# Minibinder variants against an actinomycete carrier domain-containing protein

The target is a carrier domain-containing protein from Actinomycetes.

Target sequence: MTDDELGRRVRAMVGEMSPLGPREALPEHRMTEDLGFDSLATVELTTALEEEFGLEPIDEESAMDVLTVADLVELVRSSGAVTH

Starting binder sequence: SDRKKEIREIFKEEYRDDQIEFQKEAKKYMKEAGADPKELKKFKRKAKRIQKAYITEFAEKLGKRYGFSKEEVDDLLEDLFEQIDAEQ

This is the structural model for those sequences.
């Protein structure tokens, strides 16, 4: 999967799962302030991402430190089962 | 007011460790529910109740530490619960 494809798929899931209702998730959008993610919604999203992309478990401290959608895409990339 | 804003900011800074523990606990229950829609609905309802309990206990402790009045703690909790209850 290409980096652009991964980012597009992650942003699609983020936008779909926004607590404020389905909307477009841009890389610069802030997860909490712009898209309404709180603690529970973040758990729901990260669990869905782990299942969708077969990721290693995303630790809660790392997820809490995510500010923007772009940051989340990078966290997903670093949590993937990518060897070498 | 400025006082309410100050209390909320102190809460946000201090609540990090309990928020991490809540997320770990909620994730465990969500994984136990799996993909079953009935179990996921039960998880979401339970998680909101657990989140309110964590927030209540911590806000009361924080109020004692910083000298917030009971009314100030109750106002903080009301605002936080509204946010939790507005979630899907």
């Amino acid at each position: 999967m290409t980096d652009d494809e991964l980012g597009r798929r992650v942003r699609a899931m983020v936008g779909e799962m926004s607590p404020l209702g389905p909307r477009e998730a841009l890389p610069e959008h802030r997860m909490t302030e712009d898209l309404g993610f709180d603690s529970l919604a973040t758990v729901e999203l990260t669990t869905a991402l782990e299942e969708e992309f077969g990721l290693e478990p995303i630790d809660e401290e790392s997820a809490m430190d995510v500010l923007t959608v772009a940051d989340l895409v990078e966290l997903v990339r670093s949590s993937g089962a990518v060897t070498h | 007011s400025d006082r309410k804003k100050e209390i909320r900011e102190i809460f946000k800074e201090e609540y990090r460790d309990d928020q991490i523990e809540f997320q770990k606990e909620a994730k465990k229950y969500m994984k136990e529910a799996g993909a079953d829609p009935k179990e996921l609905k039960k998880f979401k309802r339970k998680a909101k109740r657990i989140q309110k309990a964590y927030i209540t206990e911590f806000a009361e402790k924080l109020g004692k530490r910083y000298g917030f009045s009971k009314e100030e703690v109750d106002d903080l909790l009301e605002d936080l619960f509204e946010q939790i209850d507005a979630e899907q």

All structures and effects described here are computed predictions, not measurements, and real binding may differ.

## The central face of the first helix

The first variant is Q19L+I20Q+M30Q. In the starting binder, Gln19 hydrogen bonds to target Ser39 and rests against Met64, Ile20 contacts target Glu61 and Met64, and Met30 lies on target Glu44 and Thr47. When these mutations enter the binder, predicted affinity falls sharply. No reliable bound arrangement emerges, and the loss cannot be assigned to one mutation. The starting design remains the baseline.

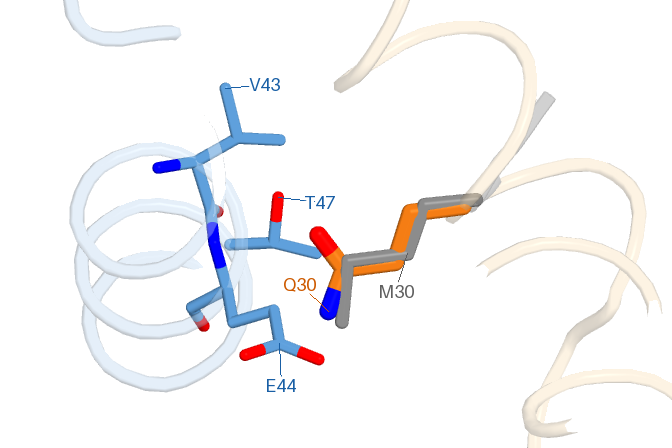
M30Q is overlaid on the starting pose near target Val43, Glu44 and Thr47, with the old side chain gray, the new one orange and target residues blue. Only one of the repeated predictions is pictured each time, with dashes for its possible hydrogen bonds; the text follows the consensus of the predictions, so the two can differ.

M30R alone replaces the methionine lying on target Glu44 and Thr47. When it is modeled, the complex is stabilized. Arg30 contacts target Val43 and Thr47 and forms a salt bridge with Glu44, which binder Phe43 now also touches. Arginine probably suits this site because its long stem preserves packing while its positive tip complements an acidic surface. This variant becomes the baseline.

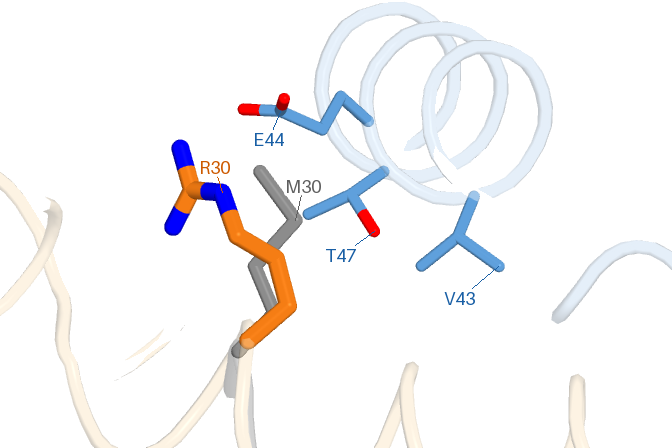
M30R is shown with target Val43, Glu44 and Thr47.

Q19S+A35D changes the glutamine touching target Ser39 and Met64, along with a loop alanine that has no persistent target contact. If we introduce the pair, we see looser predicted binding. Ser19 keeps the hydrogen bond but loses Met64, Asp35 sits near the negative target Glu51, and binder Lys27 loses its salt bridge to target Glu60. Reduced packing and less favorable electrostatics may both contribute. The baseline is retained.

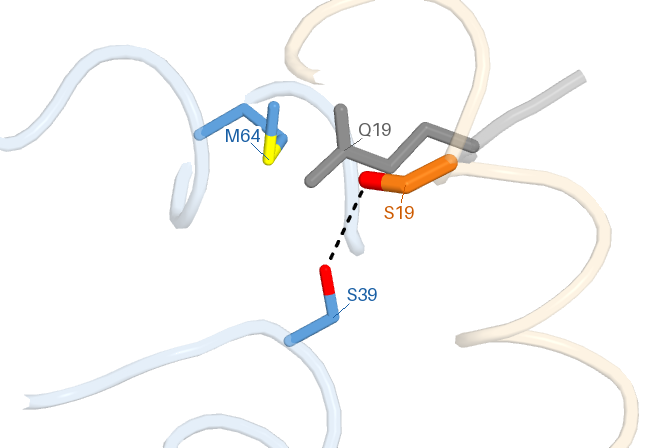
Q19S is shown with target Ser39 and Met64.

K31Y replaces a lysine that pairs with target Glu50. The variant's modeled grip neither tightens nor loosens appreciably. Tyr31 hydrogen bonds to target Glu50 and leans on Thr47, while binder Gln19 adds packing against target Ser39 and binder Lys27 hydrogen bonds to target Thr46. These gains may offset the loss of the salt bridges from binder positions 30 and 31. The mutation is not carried forward.

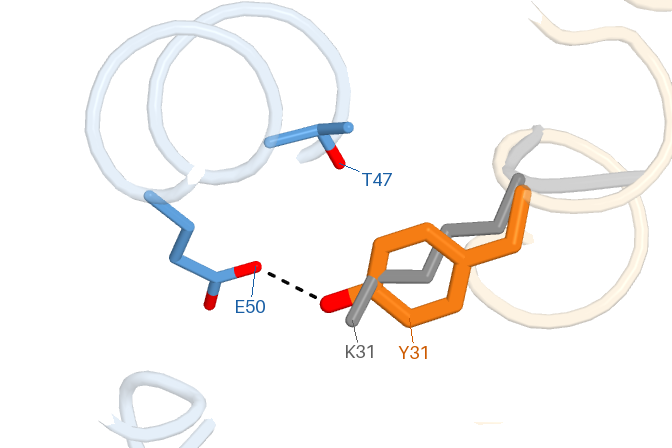
K31Y is shown with target Thr47 and Glu50.

K24R+K27M alters two binder lysines. Lys24 rests on target Glu60, while Lys27 lies across target Val43, pairs with Glu50 and Glu60, and hydrogen bonds to the Ile58 backbone. The predicted interaction loses much of its strength against the baseline, and the binder's placement becomes uncertain. Methionine cannot reproduce the polar bonds of Lys27, which is a plausible cause, although K24R may contribute. Neither mutation is kept.

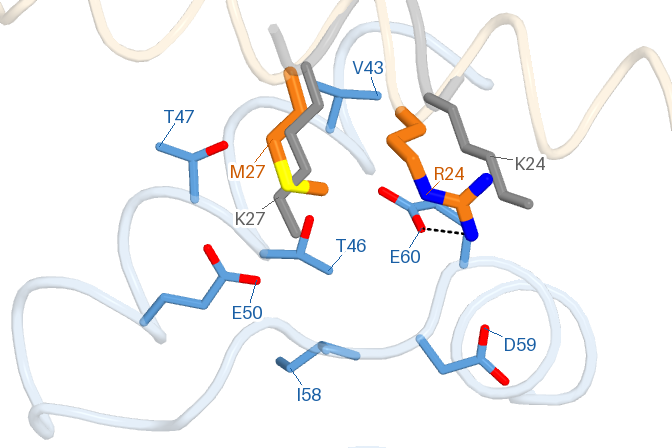
K27M and K24R are shown with nearby target residues, including Val43, Glu50, Ile58 and Glu60.

## Where both helices meet target Leu40 and Val43

R30L+F43T+A47G replaces the arginine paired with target Glu44 and two residues of the binder's second helix. Phe43 contacts target Leu40 and Glu44, and Ala47 contacts target Leu40. Relative to the baseline, the combination lowers predicted affinity. Leu30 touches target Val43, Glu44 and Thr47 but cannot form a salt bridge, Thr43 makes no lasting contact, and Gly47 only grazes target Leu40. Added packing by binder Gln19 and Phe22 apparently fails to compensate, and the baseline stands.

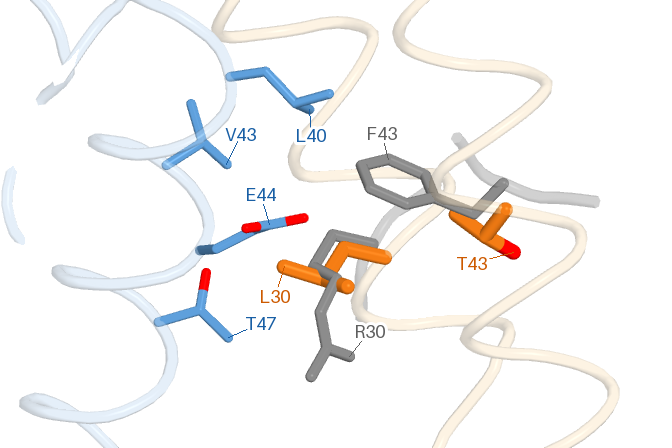
R30L and F43T are shown with target Leu40, Val43, Glu44 and Thr47.

K27T+A47L shortens the lysine that reaches target Glu50, Ile58 and Glu60, and enlarges the alanine against target Leu40. With both in the binder, expected affinity falls steeply, and no dependable complex is obtained. Threonine is probably too short to replace the lysine's bonds, and leucine may crowd the target. The variant is set aside.

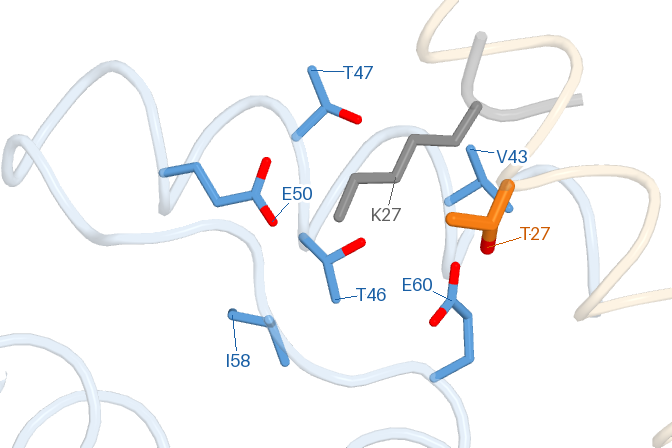
K27T is shown with nearby target residues, including Val43, Glu50, Ile58 and Glu60.

## The edge at target Glu61 and Asp65

R16N removes an arginine that forms salt bridges with target Glu61 and Asp65 and contacts Met64. When the mutation is modeled, the complex is destabilized. Asn16 scarcely reaches target Met64, and binder Gln23 loses contact with target Glu60. The baseline keeps Arg16.

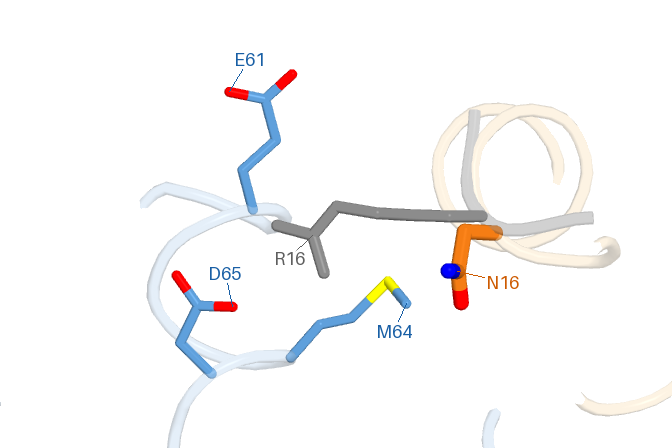
R16N is shown with target Glu61, Met64 and Asp65.

R16V replaces the same salt-bridging arginine with a small hydrophobic residue. If we introduce it, predicted binding stays roughly steady. Val16 also lacks the salt bridges and only brushes target Met64, so their loss alone does not explain the asparagine result. The contact between binder Gln23 and target Glu60 survives here, which may matter. The baseline is unchanged.

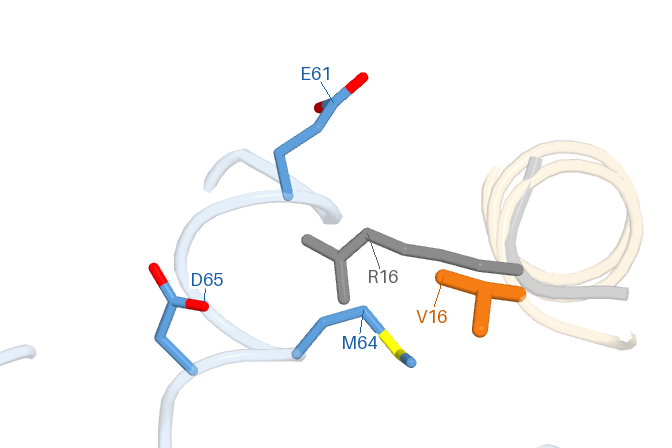
R16V is shown with target Glu61, Met64 and Asp65.

## The target surface from Ser39 to Glu50

F22H+K44Q changes binder Phe22, which lies against target Ser39, and binder Lys44, which pairs with target Glu44. The variant's predicted grip loosens greatly, leaving no well-defined binding geometry. The pair removes a hydrophobic ring and a complementary charge, and either could be responsible. Both mutations are dropped.

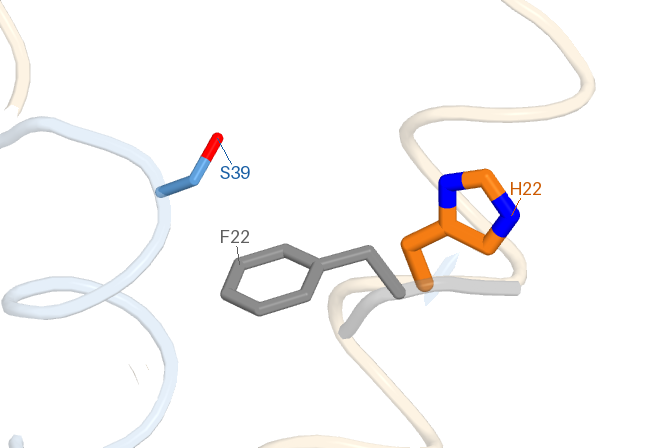
F22H is overlaid on the baseline pose beside target Ser39.

K24H+K27F+E87R replaces the two lysines that contact target Glu60, along with binder Glu87, a loop residue near the similarly charged target Asp38. The computed interaction is far weaker than the baseline's, and the binder cannot be placed reliably. Any relief of repulsion at position 87 may be outweighed by the loss of the lysines. The baseline stands.

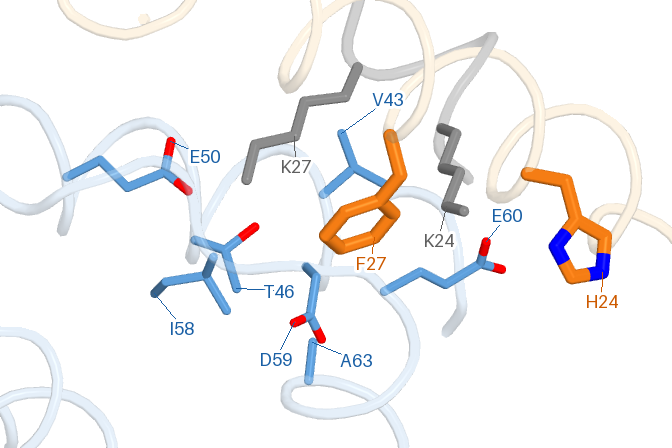
K27F and K24H are shown with nearby target residues, including Val43, Glu50, Ile58 and Glu60.

K27I changes only the lysine that crosses target Val43 to reach Glu50, Glu60 and the Ile58 backbone. Against the baseline, it lowers predicted affinity drastically and yields no trustworthy complex. This variant isolates position 27. Isoleucine offers hydrophobic surface but neither a charge nor a side-chain hydrogen bond donor, so the lysine's amino group appears to be an anchor. Lys27 is retained.

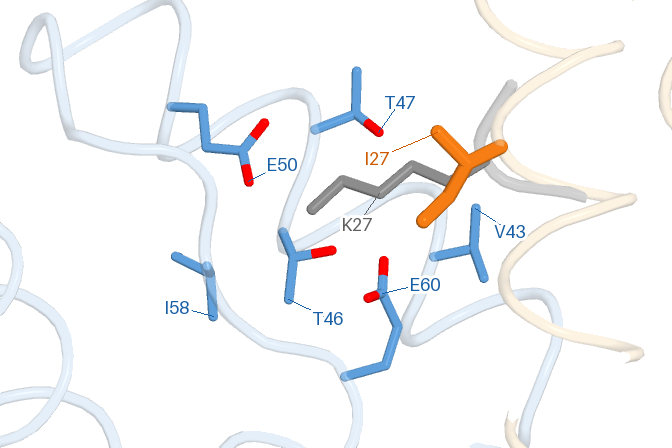
K27I is overlaid on the baseline pose near target Val43, Glu50, Ile58 and Glu60.

F22K+Q23N+K27E alters that lysine again, together with binder Phe22, on target Ser39, and binder Gln23, on target Ser39, Val43 and Glu60. When these mutations are put into the binder, predicted affinity drops severely, and its position on the target is unresolved. Glu27 would likely repel target Glu50 and Glu60, while the other changes may disturb packing. None is kept.

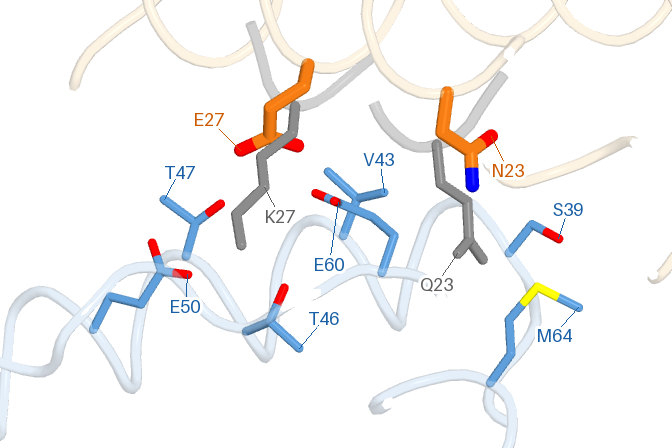
K27E and Q23N are overlaid on the baseline pose near target Ser39, Val43, Glu50 and Glu60.

A26L+R30M+E87R changes the alanine against target Val43, the arginine paired with target Glu44 and the glutamate near target Asp38. When this set is modeled, the complex is strongly destabilized and has no convincing arrangement. Leucine may be too bulky for position 26, and R30M reverses an earlier gain, but the effects are not separated. The baseline is retained.

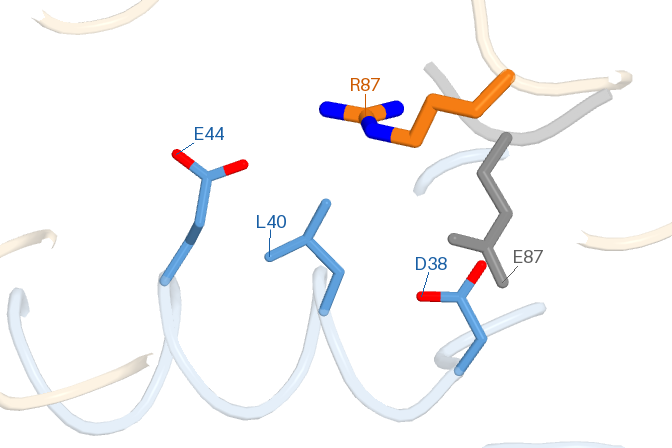
E87R is overlaid on the baseline pose near target Asp38, Leu40 and Glu44.

F43Y adds a hydroxyl to the binder ring that rests on target Leu40 and Glu44. If we introduce it, looser binding is predicted. Tyr43 only skims target Leu40, Val43 and Glu44. Binder Lys44 loses its salt bridge and binder Gln23 leaves target Ser39, although binder Phe22 and Arg30 gain some packing. The hydroxyl may keep the ring from seating closely. The mutation is not adopted.

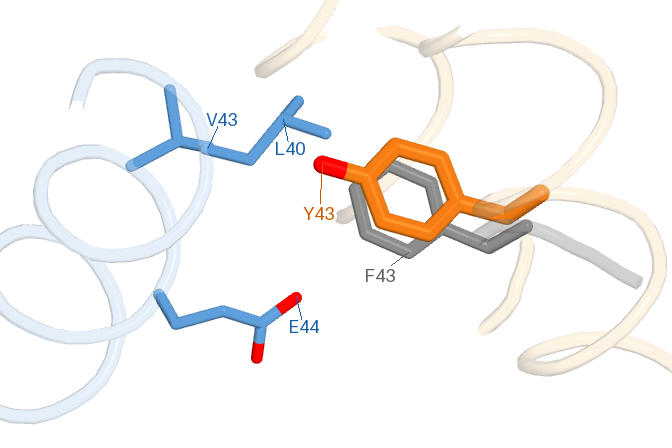
F43Y is shown with target Leu40, Val43 and Glu44.

F43M exchanges the same ring on target Leu40 and Glu44 for a flexible hydrophobic chain. The modeled grip loosens dramatically, with no reliable contacts left to inspect. Together with the tyrosine result, this suggests that the site favors a side chain that is both flat and nonpolar. The baseline keeps Phe43.

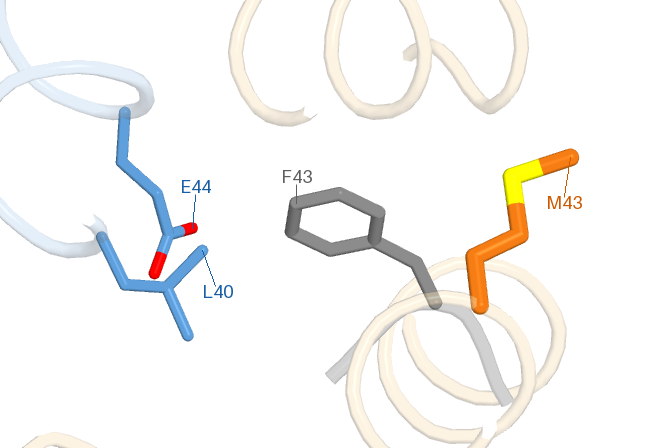
F43M is overlaid on the baseline pose beside target Leu40 and Glu44.

Q19F+R30K+K31V replaces the binder's hydrogen bond partner for target Ser39 and two residues that pair with target Glu44 and Glu50. The predicted interaction loses a great deal of strength against the baseline, and its geometry is uncertain. Phenylalanine cannot supply the hydrogen bond, nor valine the salt bridge, but no single cause is established. The variant is set aside.

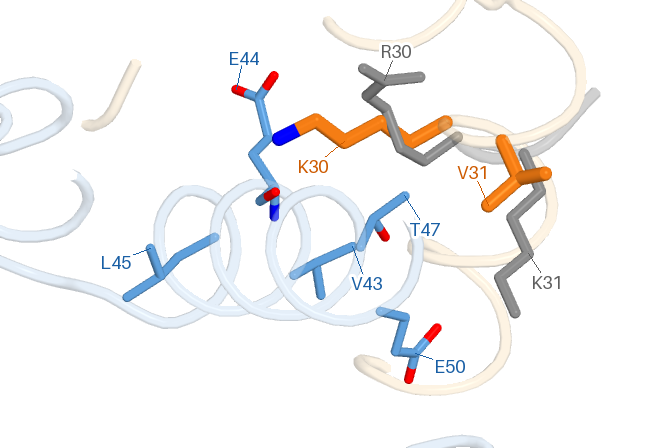
R30K and K31V are overlaid on the baseline pose near target Val43, Glu44, Thr47 and Glu50.

## The region around target Asp38 and Ser39

Y29L+A35D+E87N changes binder Tyr29 and Ala35, neither in regular contact with the target, and the glutamate near target Asp38. Compared with the baseline, the combination raises predicted affinity substantially. Asn87 hydrogen bonds to target Asp38, Leu29 stays off the interface, and Asp35 again lies near target Glu51. Binder Gln23 gains contact with target Met64, while binder Lys27 and Arg30 lose their salt bridges to target Glu60 and Glu44, respectively.

Exchanging repulsion for a hydrogen bond at position 87 is a plausible explanation, although no variant isolates it and Leu29 could act through the binder's own helix. All three mutations enter the baseline.

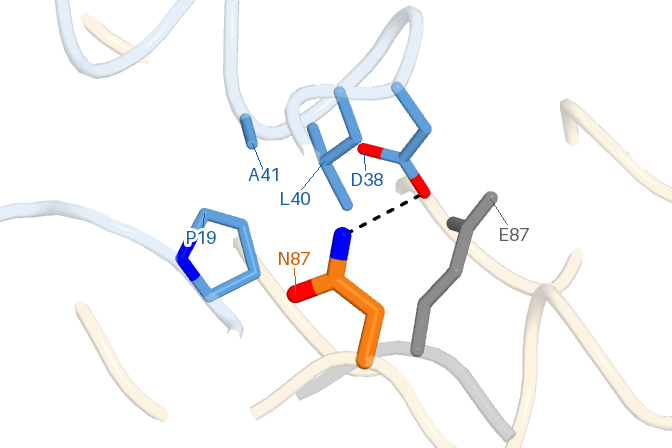
E87N is shown with target Pro19, Asp38, Leu40 and Ala41.

Q19D+E21A changes the glutamine on target Ser39 and Met64 and a glutamate with no sustained target contact. When both are put into the binder, predicted affinity rises. Asp19 keeps the hydrogen bond to target Ser39 and the contact with Met64, while Ala21 remains outside the interface. The contacts do not explain the gain, and either mutation could account for it. Both are carried forward.

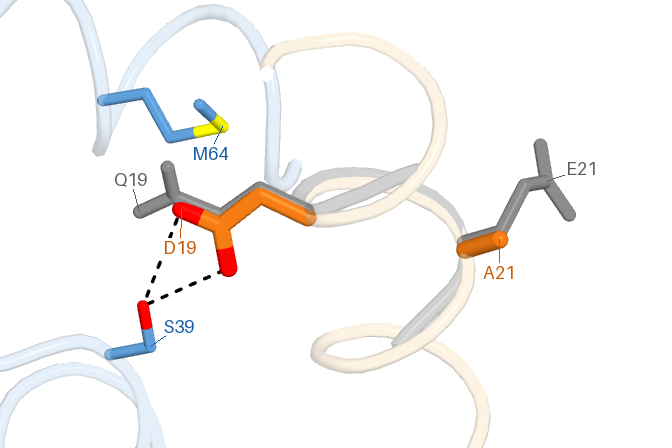
Q19D and E21A are shown with target Ser39 and Met64.

## The whole interface

The best design carries Q19D+E21A+Y29L+M30R+A35D+E87N. It is predicted to bind far better than the starting binder, and its interface is modeled with confidence.

Final binder sequence: SDRKKEIREIFKEEYRDDDIAFQKEAKKLRKEAGDDPKELKKFKRKAKRIQKAYITEFAEKLGKRYGFSKEEVDDLLEDLFEQIDANQ

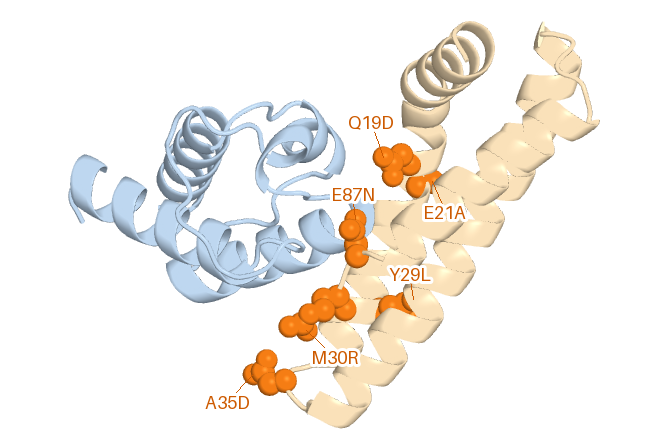
The final complex is shown with the target pale blue, the binder pale orange and the side chains that differ from the start as orange spheres.

The predictions favor a binder that lays a helix across target Val43 and presents positive side chains to the surrounding glutamates. The clearest preferences are lysine at binder position 27, reaching target Glu50 and the Ile58 backbone, and phenylalanine at position 43, against target Leu40 and Glu44. Arginine is favored over methionine at position 30, although its salt bridge is absent from the final model. Binder Lys31 and Lys44 provide further charge pairing, with tyrosine tolerated at 31. Position 16 accepts arginine or valine better than asparagine.

Evidence from combined mutations is less direct. It favors a polar residue at binder position 19 that reaches both target Ser39 and Met64, alanine at the close-packed positions 26 and 47, retention of Ile20, Phe22, Gln23 and Lys24, and a neutral hydrogen bonding residue at 87 opposite target Asp38. The predictions argue against hydrophobic residues at 19, added bulk at 26 or 47 and, most clearly, the loss of the charged tip of Lys27 or the nonpolar ring of Phe43.